Mutating a minibinder against glycine cleavage system H protein

The starting design was a 70-residue minibinder with three helices, and the model could not place it on its target with any confidence. That target was the glycine cleavage system H protein from Bifidobacteriaceae.

Target sequence: MDSNEIGFDTGSATDGGVDPFGSPSADSGARAGRTGIRTGKSGNTADSIDMPEELSYSEDHVWVDTSVSPAVLGITAYAADKMGSLVYIDFPAEGDHVRAGDEALEVESAKAISPVPVPVDGTVRYINNAADEDPEIVNNDPYGEGWLIKIELDDDEPELLDSEQYAKIVKKQ

Starting design: SKEIYKFLIKHQIGKLAELIKKNIKDKGIIEKALKDLKELYEEVKDIDDEDELKIILKILYALNKIVKAQ

The predicted pose of the binder on its target:
Amino acid sequence: MDSNEIGFDTGSATDGGVDPFGSPSADSGARAGRTGIRTGKSGNTADSIDMPEELSYSEDHVWVDTSVSPAVLGITAYAADKMGSLVYIDFPAEGDHVRAGDEALEVESAKAISPVPVPVDGTVRYINNAADEDPEIVNNDPYGEGWLIKIELDDDEPELLDSEQYAKIVKKQ
Amino acid sequence: SKEIYKFLIKHQIGKLAELIKKNIKDKGIIEKALKDLKELYEEVKDIDDEDELKIILKILYALNKIVKAQ
Repeated sequence: MDSNEIGFDTGSATDGGVDPFGSPSADSGARAGRTGIRTGKSGNTADSIDMPEELSYSEDHVWVDTSVSPAVLGITAYAADKMGSLVYIDFPAEGDHVRAGDEALEVESAKAISPVPVPVDGTVRYINNAADEDPEIVNNDPYGEGWLIKIELDDDEPELLDSEQYAKIVKKQ
Repeated sequence: SKEIYKFLIKHQIGKLAELIKKNIKDKGIIEKALKDLKELYEEVKDIDDEDELKIILKILYALNKIVKAQ
């Protein structure tokens, strides 16, 4: 039993862009508002980050579509922009049970490593294999094809923000 | 920059080491794999070519996925 004698210095979290990030859509049905609900008039510049009104959000830049079951979870367009092009996503295993606050996923880019705290209690039913194979899908379509996991929620009412509340979080950043 | 790729490589080596300990049952294989990973971990600081670092990182991502699926 000498495997524990090989200590790795896994590095400092301070180098990894420790702050949150965060995205979207189900495979097909979870894209609430069908892309076009927010007109081009609301998309101004880099400061006009898309935040679909149909989704719920966390302070850690995670979106959740609770209108479907299993619920769909991803990172927001704001978080994807801050990370830059993703190169790796560390997914939980299908069947894992998670609790709100668990850092069940992690995303990595050439700029940063960031945990993705899930904001709900539930059981992971699916991971997005397309995003596993091509993480840039998350950057390109965070609320659509760029979803991360689908979770069967344990019950009741997760404590989530609406888009207006989340916009205030982003404004403070 | 080369420093962020070196950091990412070290991070992925740490993850791979934990996955090997969790998912592989043969302790002899675990010991040999961890020794080789430690050598790579220590050698990364000496790699100056950014493209070489990117290739190493890509390989580590693939190995992590393979061992995680075990």

All structures and outcomes here were computed from predicted complexes and their interfaces, and none was measured. Each variant was made from the best design so far, called the working design, and compared with it. Mutations always refer to the binder.

1. K65M, in helix 3, was predicted to be deleterious. It replaced a positive side chain with a hydrophobic one, but neither design had a reliable placement, so contacts could not explain the loss.

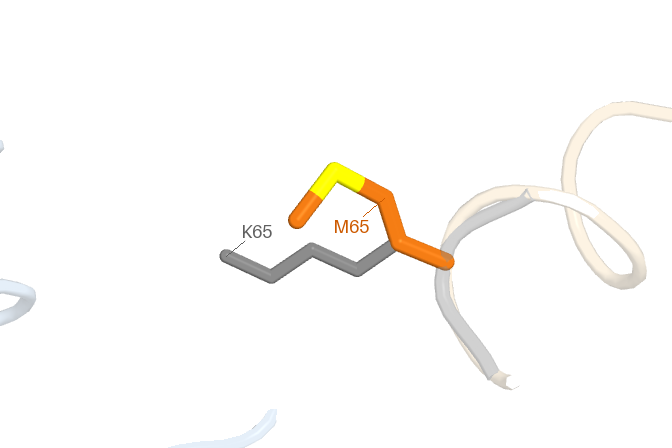
Binder mutation K65M, with the old side chain gray and the new one orange; target residues, blue in close-ups, are too distant to appear here. Dashes in these pictures mark polar contacts in a single prediction; the text goes by what most predictions agree on, which may be fewer bonds.

2. L37F, in helix 2, was predicted to be neutral. The leucine had no dependable position against the target, and the larger aromatic ring only grazed target F21. Leucine was retained.

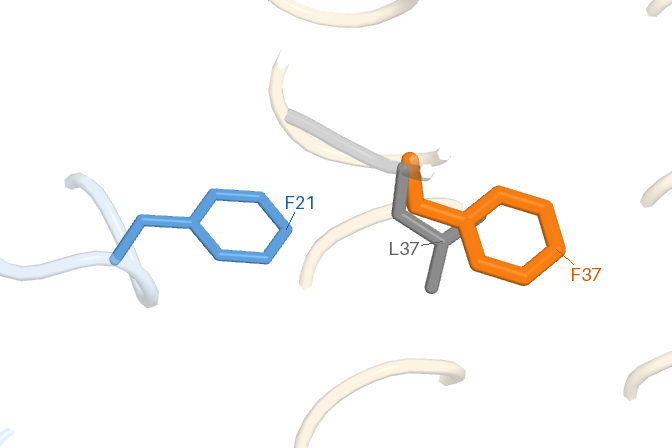
Binder mutation L37F beside target F21.

3. Y61E, in helix 3, made the design less likely to bind, by the model. An aromatic ring gave way to a negative charge, but the binding arrangement was uncertain before and after, leaving the cause open.

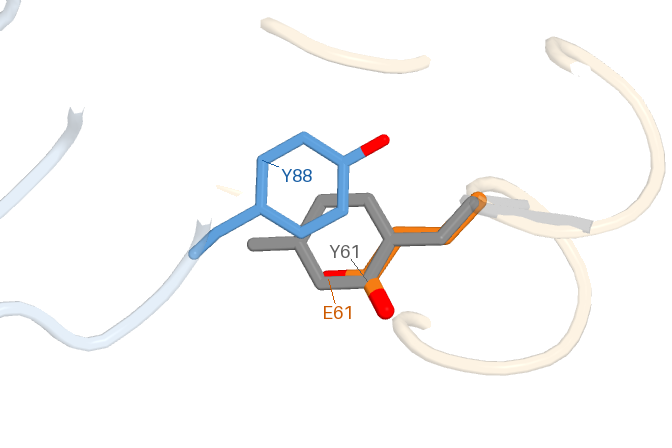
Binder mutation Y61E with target Y88.

4. K15N in helix 1 and K68H in helix 3 were together predicted to be deleterious. Two positive charges gave way to shorter polar groups, and the binder still found no settled position. Neither mutation could be blamed alone, and the starting sequence remained the working design.

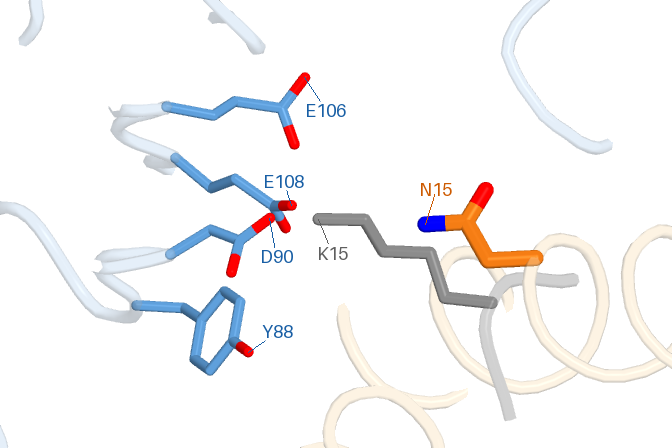
Binder mutation K15N with target Y88, D90, E106 and E108.

5. I4M and L8M, both in helix 1, made the design far more likely to bind, by the model. The previously unplaced binder now had a defined site: its M4 lay against target K111 and A112, and its M8 against target S109, A110 and I113. These binder positions were one turn apart on the same helical face. Methionine's flexible, unbranched chain may have fitted this stretch better than the branched residues did, although the credit belonged to the pair. This variant became the working design.

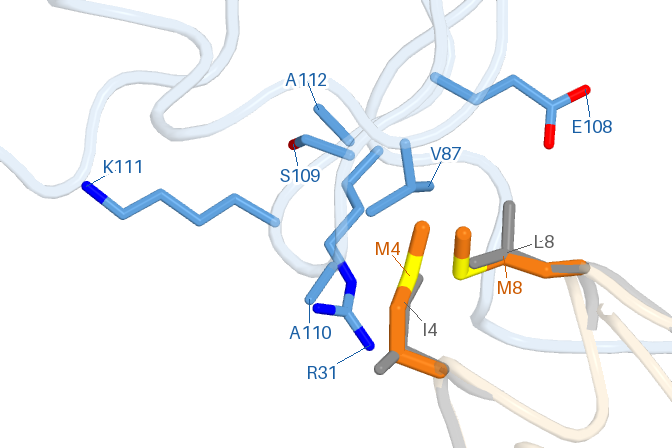
Binder mutations I4M and L8M with target residues including S109, A110, K111 and A112.

6. Y61R, in helix 3, was predicted to be deleterious. The tyrosine had packed against target V87 and Y88 and hydrogen-bonded to target E108. Arginine kept the Y88 contact and formed a salt bridge with E108, but lost V87. The binder shifted, bringing its F7 onto target A13 and its K15 onto target E106, while its M4 left target K111 and A112 and its M8 left target S109. The salt bridge apparently could not repay the lost packing, and tyrosine stayed.

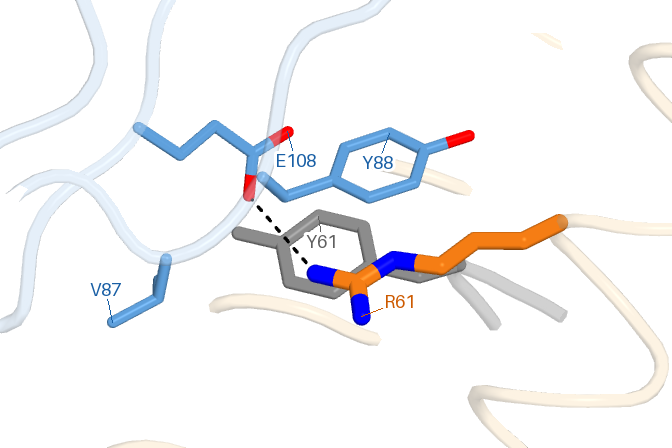
Binder mutation Y61R with target V87, Y88 and E108.

7. F7M, in helix 1, left the design about as likely to bind, by the model. The phenylalanine had rested on target I113, whereas methionine, in a shifted pose, only brushed target S12 and A13. The ring therefore seemed dispensable, but the working design was unchanged.

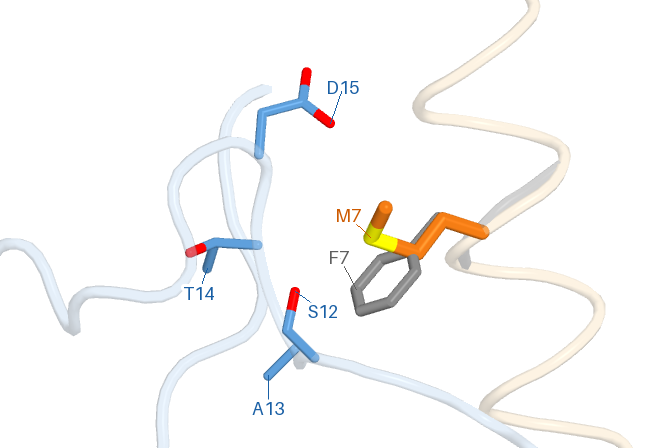
Binder mutation F7M with target S12, A13, T14 and D15.

8. M8S and Q12K, both in helix 1, were predicted to be strongly deleterious. Binder M8 had covered target S109, A110 and I113, while binder Q12 had leaned on target Y88 and hydrogen-bonded to target E108. With both replaced, the binder could no longer be placed reliably. Serine may have been too small and polar to supply the packing, but its effect was inseparable from that of the lysine. Both were discarded.

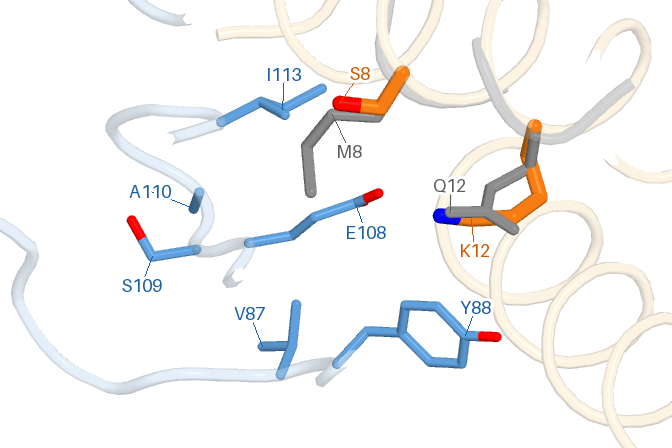
Binder mutations M8S and Q12K with target V87, Y88, E108, S109, A110 and I113.

9. I30M, in helix 2, was predicted to be neutral. Neither side chain touched the target consistently. The binder adopted a different pose without any advantage, and the mutation was not kept.

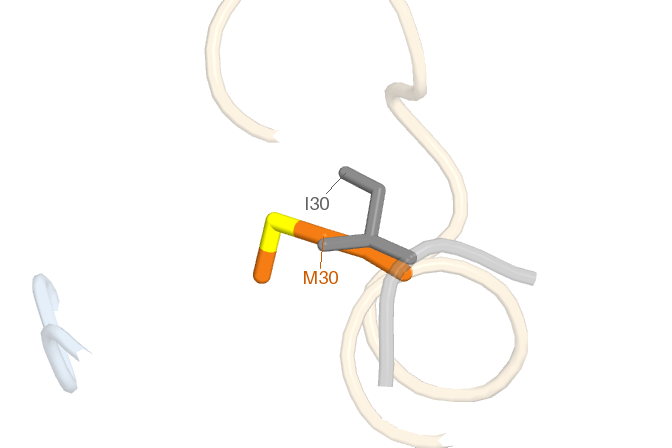
Binder mutation I30M, with no target residue near enough to be drawn.

10. With K27V and Y41I, both in helix 2, the design was about as likely to bind, by the model. Binder position 27 made no lasting contact in either form. Binder Y41 had rested on target P20 and F21, whereas isoleucine met target F8. As the pose shifted, binder A17 and L37 also reached target F8 and binder L34 reached target I6, but binder M4 lost target K111. Gains and losses may have cancelled, and neither mutation was carried forward.

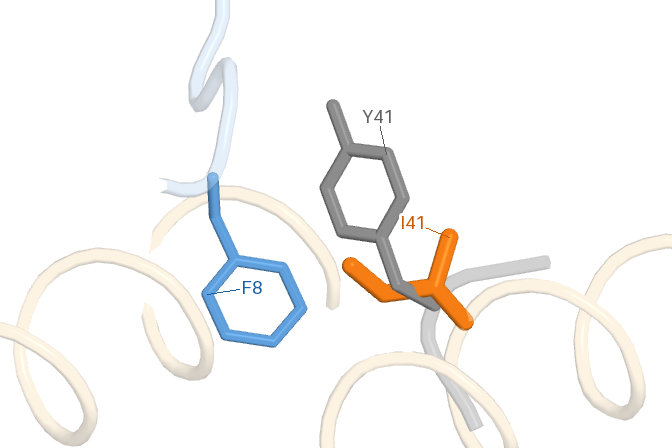
Binder mutation Y41I beside target F8.

11. K65R, in helix 3, was predicted to be strongly deleterious. The lysine had lain against target Y88 and held target D132 through both a salt bridge and a backbone hydrogen bond. Arginine preserved the charge, yet the binder lost its defined placement. Its broad, flat guanidinium group perhaps could not reproduce the geometry of lysine's compact amine. Lysine was retained.

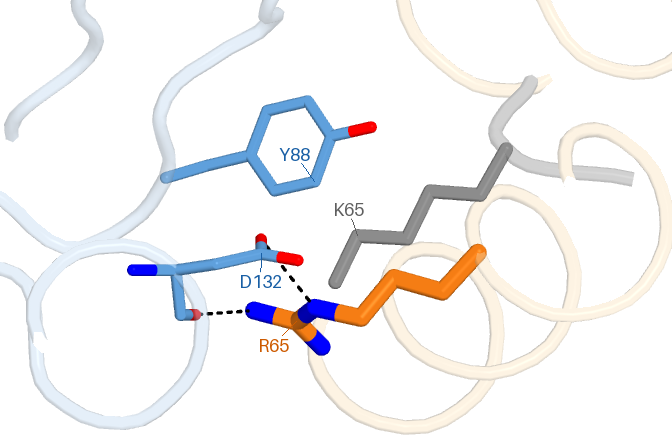
Binder mutation K65R with target Y88 and D132.

12. K10Q, in helix 1, was predicted to be beneficial. Neither residue made a persistent target contact, but the pose shifted so that binder L34 packed against target I6 and binder K38 against target F8. The benefit was presumably indirect, and the contacts did not reveal why removing this charge moved the binder. K10Q joined I4M and L8M in the working design.

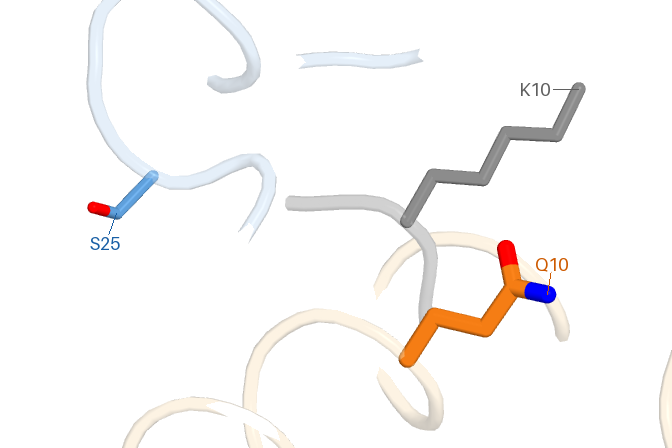
Binder mutation K10Q with target S25.

13. Y5T, in helix 1, made the design less likely to bind, by the model. The tyrosine had only skimmed target A110, and threonine made no regular contact. However, the binder moved, and its M8 came away from target S109 and A110. The large ring may have supported the neighboring packing, or the beta-branched threonine may have suited the helix less well. Tyrosine stayed.

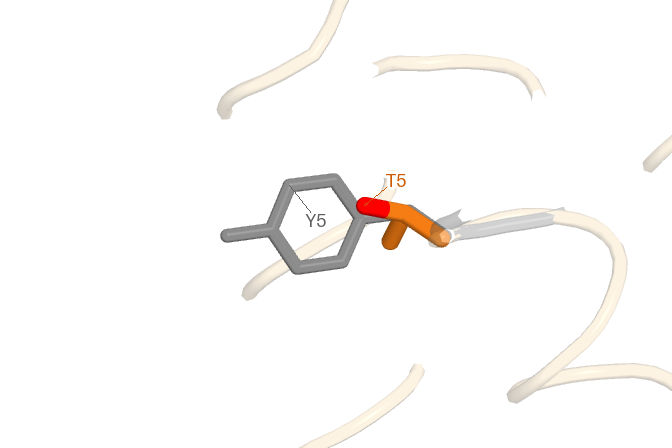
Binder mutation Y5T, with no target residue close enough to appear.

14. A17I in helix 1 and K68R in helix 3 were together predicted to be strongly deleterious. Binder position 17 had no stable target partner before or after. Binder K68 had formed a salt bridge with target D90 and a hydrogen bond to the backbone of target F91, whereas arginine paired with target D132. Binder M4 also lost target K111, and binder M8 lost target S109 and A110. Either the redirected charge or the added bulk could have been responsible, and both mutations were dropped.

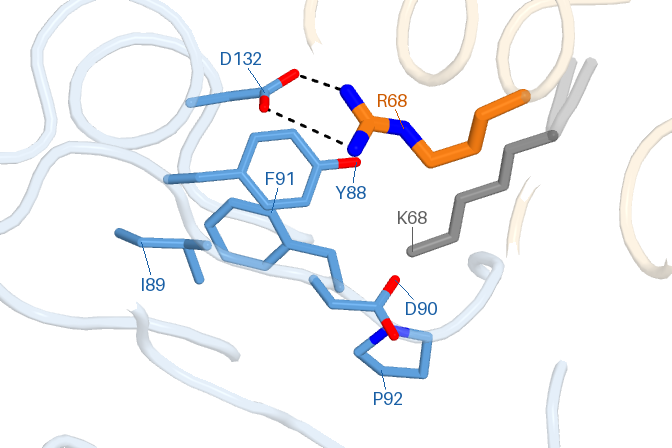
Binder mutation K68R with target residues including D90, F91 and D132.

15. M4I and F7M, both in helix 1, left the design far less likely to bind, by the model. Binder M4 had packed against target K111 and A112, and binder F7 against target I113. In the shifted pose, their replacements only grazed target A110 and I113, respectively. Since F7M alone had been neutral on an earlier working design, losing M4 was the likelier cause, though a combined effect remained possible. Neither was kept.

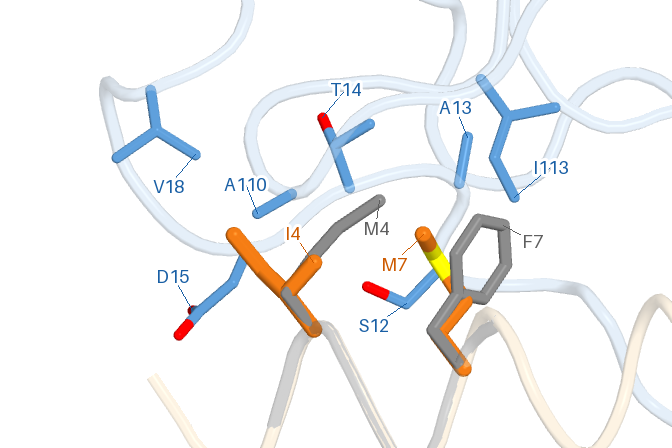
Binder mutations M4I and F7M with target residues including A13, A110 and I113.

16. G14N, in helix 1, was predicted to be neutral. Glycine had no consistent contact with the target, and the added amide found none either. The working design stayed as it was.

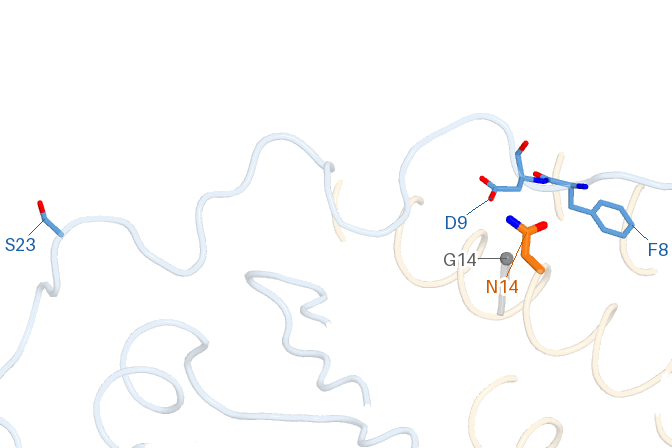
Binder mutation G14N with target F8, D9 and S23.

17. Q12R, in helix 1, was predicted to be strongly beneficial. The glutamine had rested on target Y88 and hydrogen-bonded to target E108. Arginine kept that packing and formed salt bridges with target D90, E106 and E108. Binder K15 gave up its own bridges to target D90 and E106, while binder N64 gained a hydrogen bond to target Y88. Arginine's reach and its ability to donate hydrogen bonds in several directions probably suited this acidic cluster. Whether charge alone would have sufficed was unknown, because lysine had been tried here only alongside M8S. This variant became the working design.

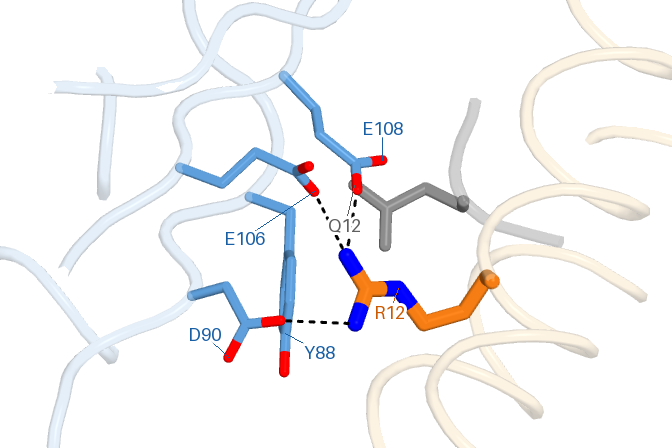
Binder mutation Q12R with target Y88, D90, E106 and E108.

18. F7L, in helix 1, was predicted to be neutral. The phenylalanine had packed against target A13 and I113, while leucine made only glancing contact with target T14 and I113. The pose shifted and binder M4 reached target I113, possibly compensating for the smaller side chain. Phenylalanine was retained.

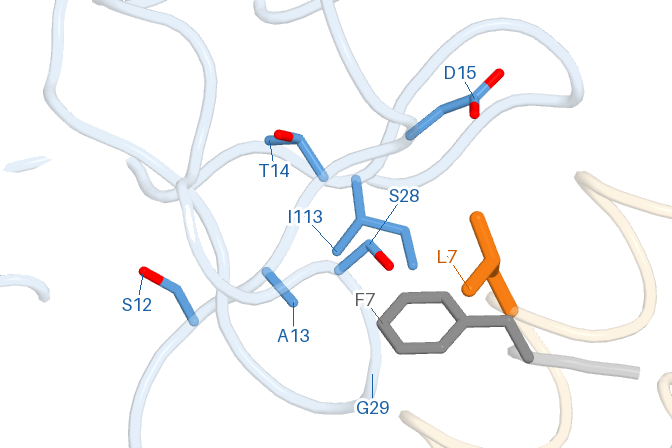
Binder mutation F7L with target residues including A13, T14 and I113.

The best design overall was variant 17, which carried I4M, L8M, K10Q and Q12R. It had a confidently predicted interface and was far more likely to bind than the starting design, by the model.

Final design: SKEMYKFMIQHRIGKLAELIKKNIKDKGIIEKALKDLKELYEEVKDIDDEDELKIILKILYALNKIVKAQ

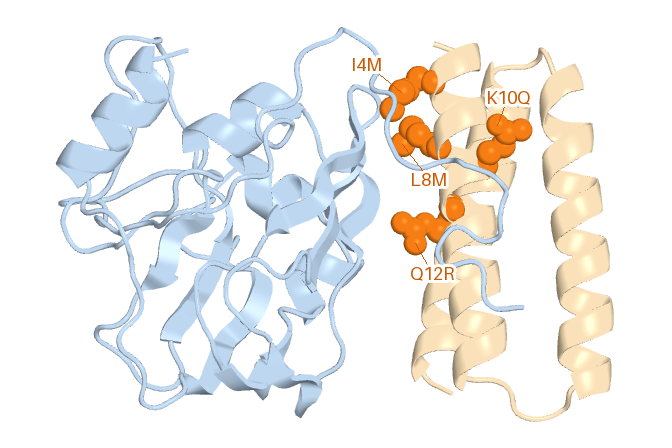
The whole final complex, with the target pale blue, the binder pale orange and the side chains that differ from the start as orange spheres.

Against this target, the predictions favored a binder that combined flexible hydrophobic packing with well-placed positive charges. On helix 1, that meant methionines at positions 4 and 8 against the target stretch from S109 to I113, and arginine at 12 facing target D90, E106 and E108. Binder H11, never mutated, also engaged target E106 and I113. Glutamine was preferred to lysine at binder position 10, apparently for indirect reasons.

On helix 3, the predictions favored tyrosine at 61 against target V87, Y88 and E108, and lysine at 65 against target Y88 and D132, with binder N64 also hydrogen-bonding to that target tyrosine. Lysine at binder position 68 appeared to suit target D90 and F91, although it was changed only in paired mutations. The helix 2 residues K38 and Y41 added packing against target F8, but variants in that helix were neutral, as were methionine and leucine alone at binder position 7.

The predictions disfavored replacing binder Y61 with a charged residue, shrinking Y5 to threonine, exchanging K65 for methionine or even arginine, and making the paired changes that removed either helix 1 methionine. New salt bridges were not favored in the variants where both methionines lost part or all of their packing.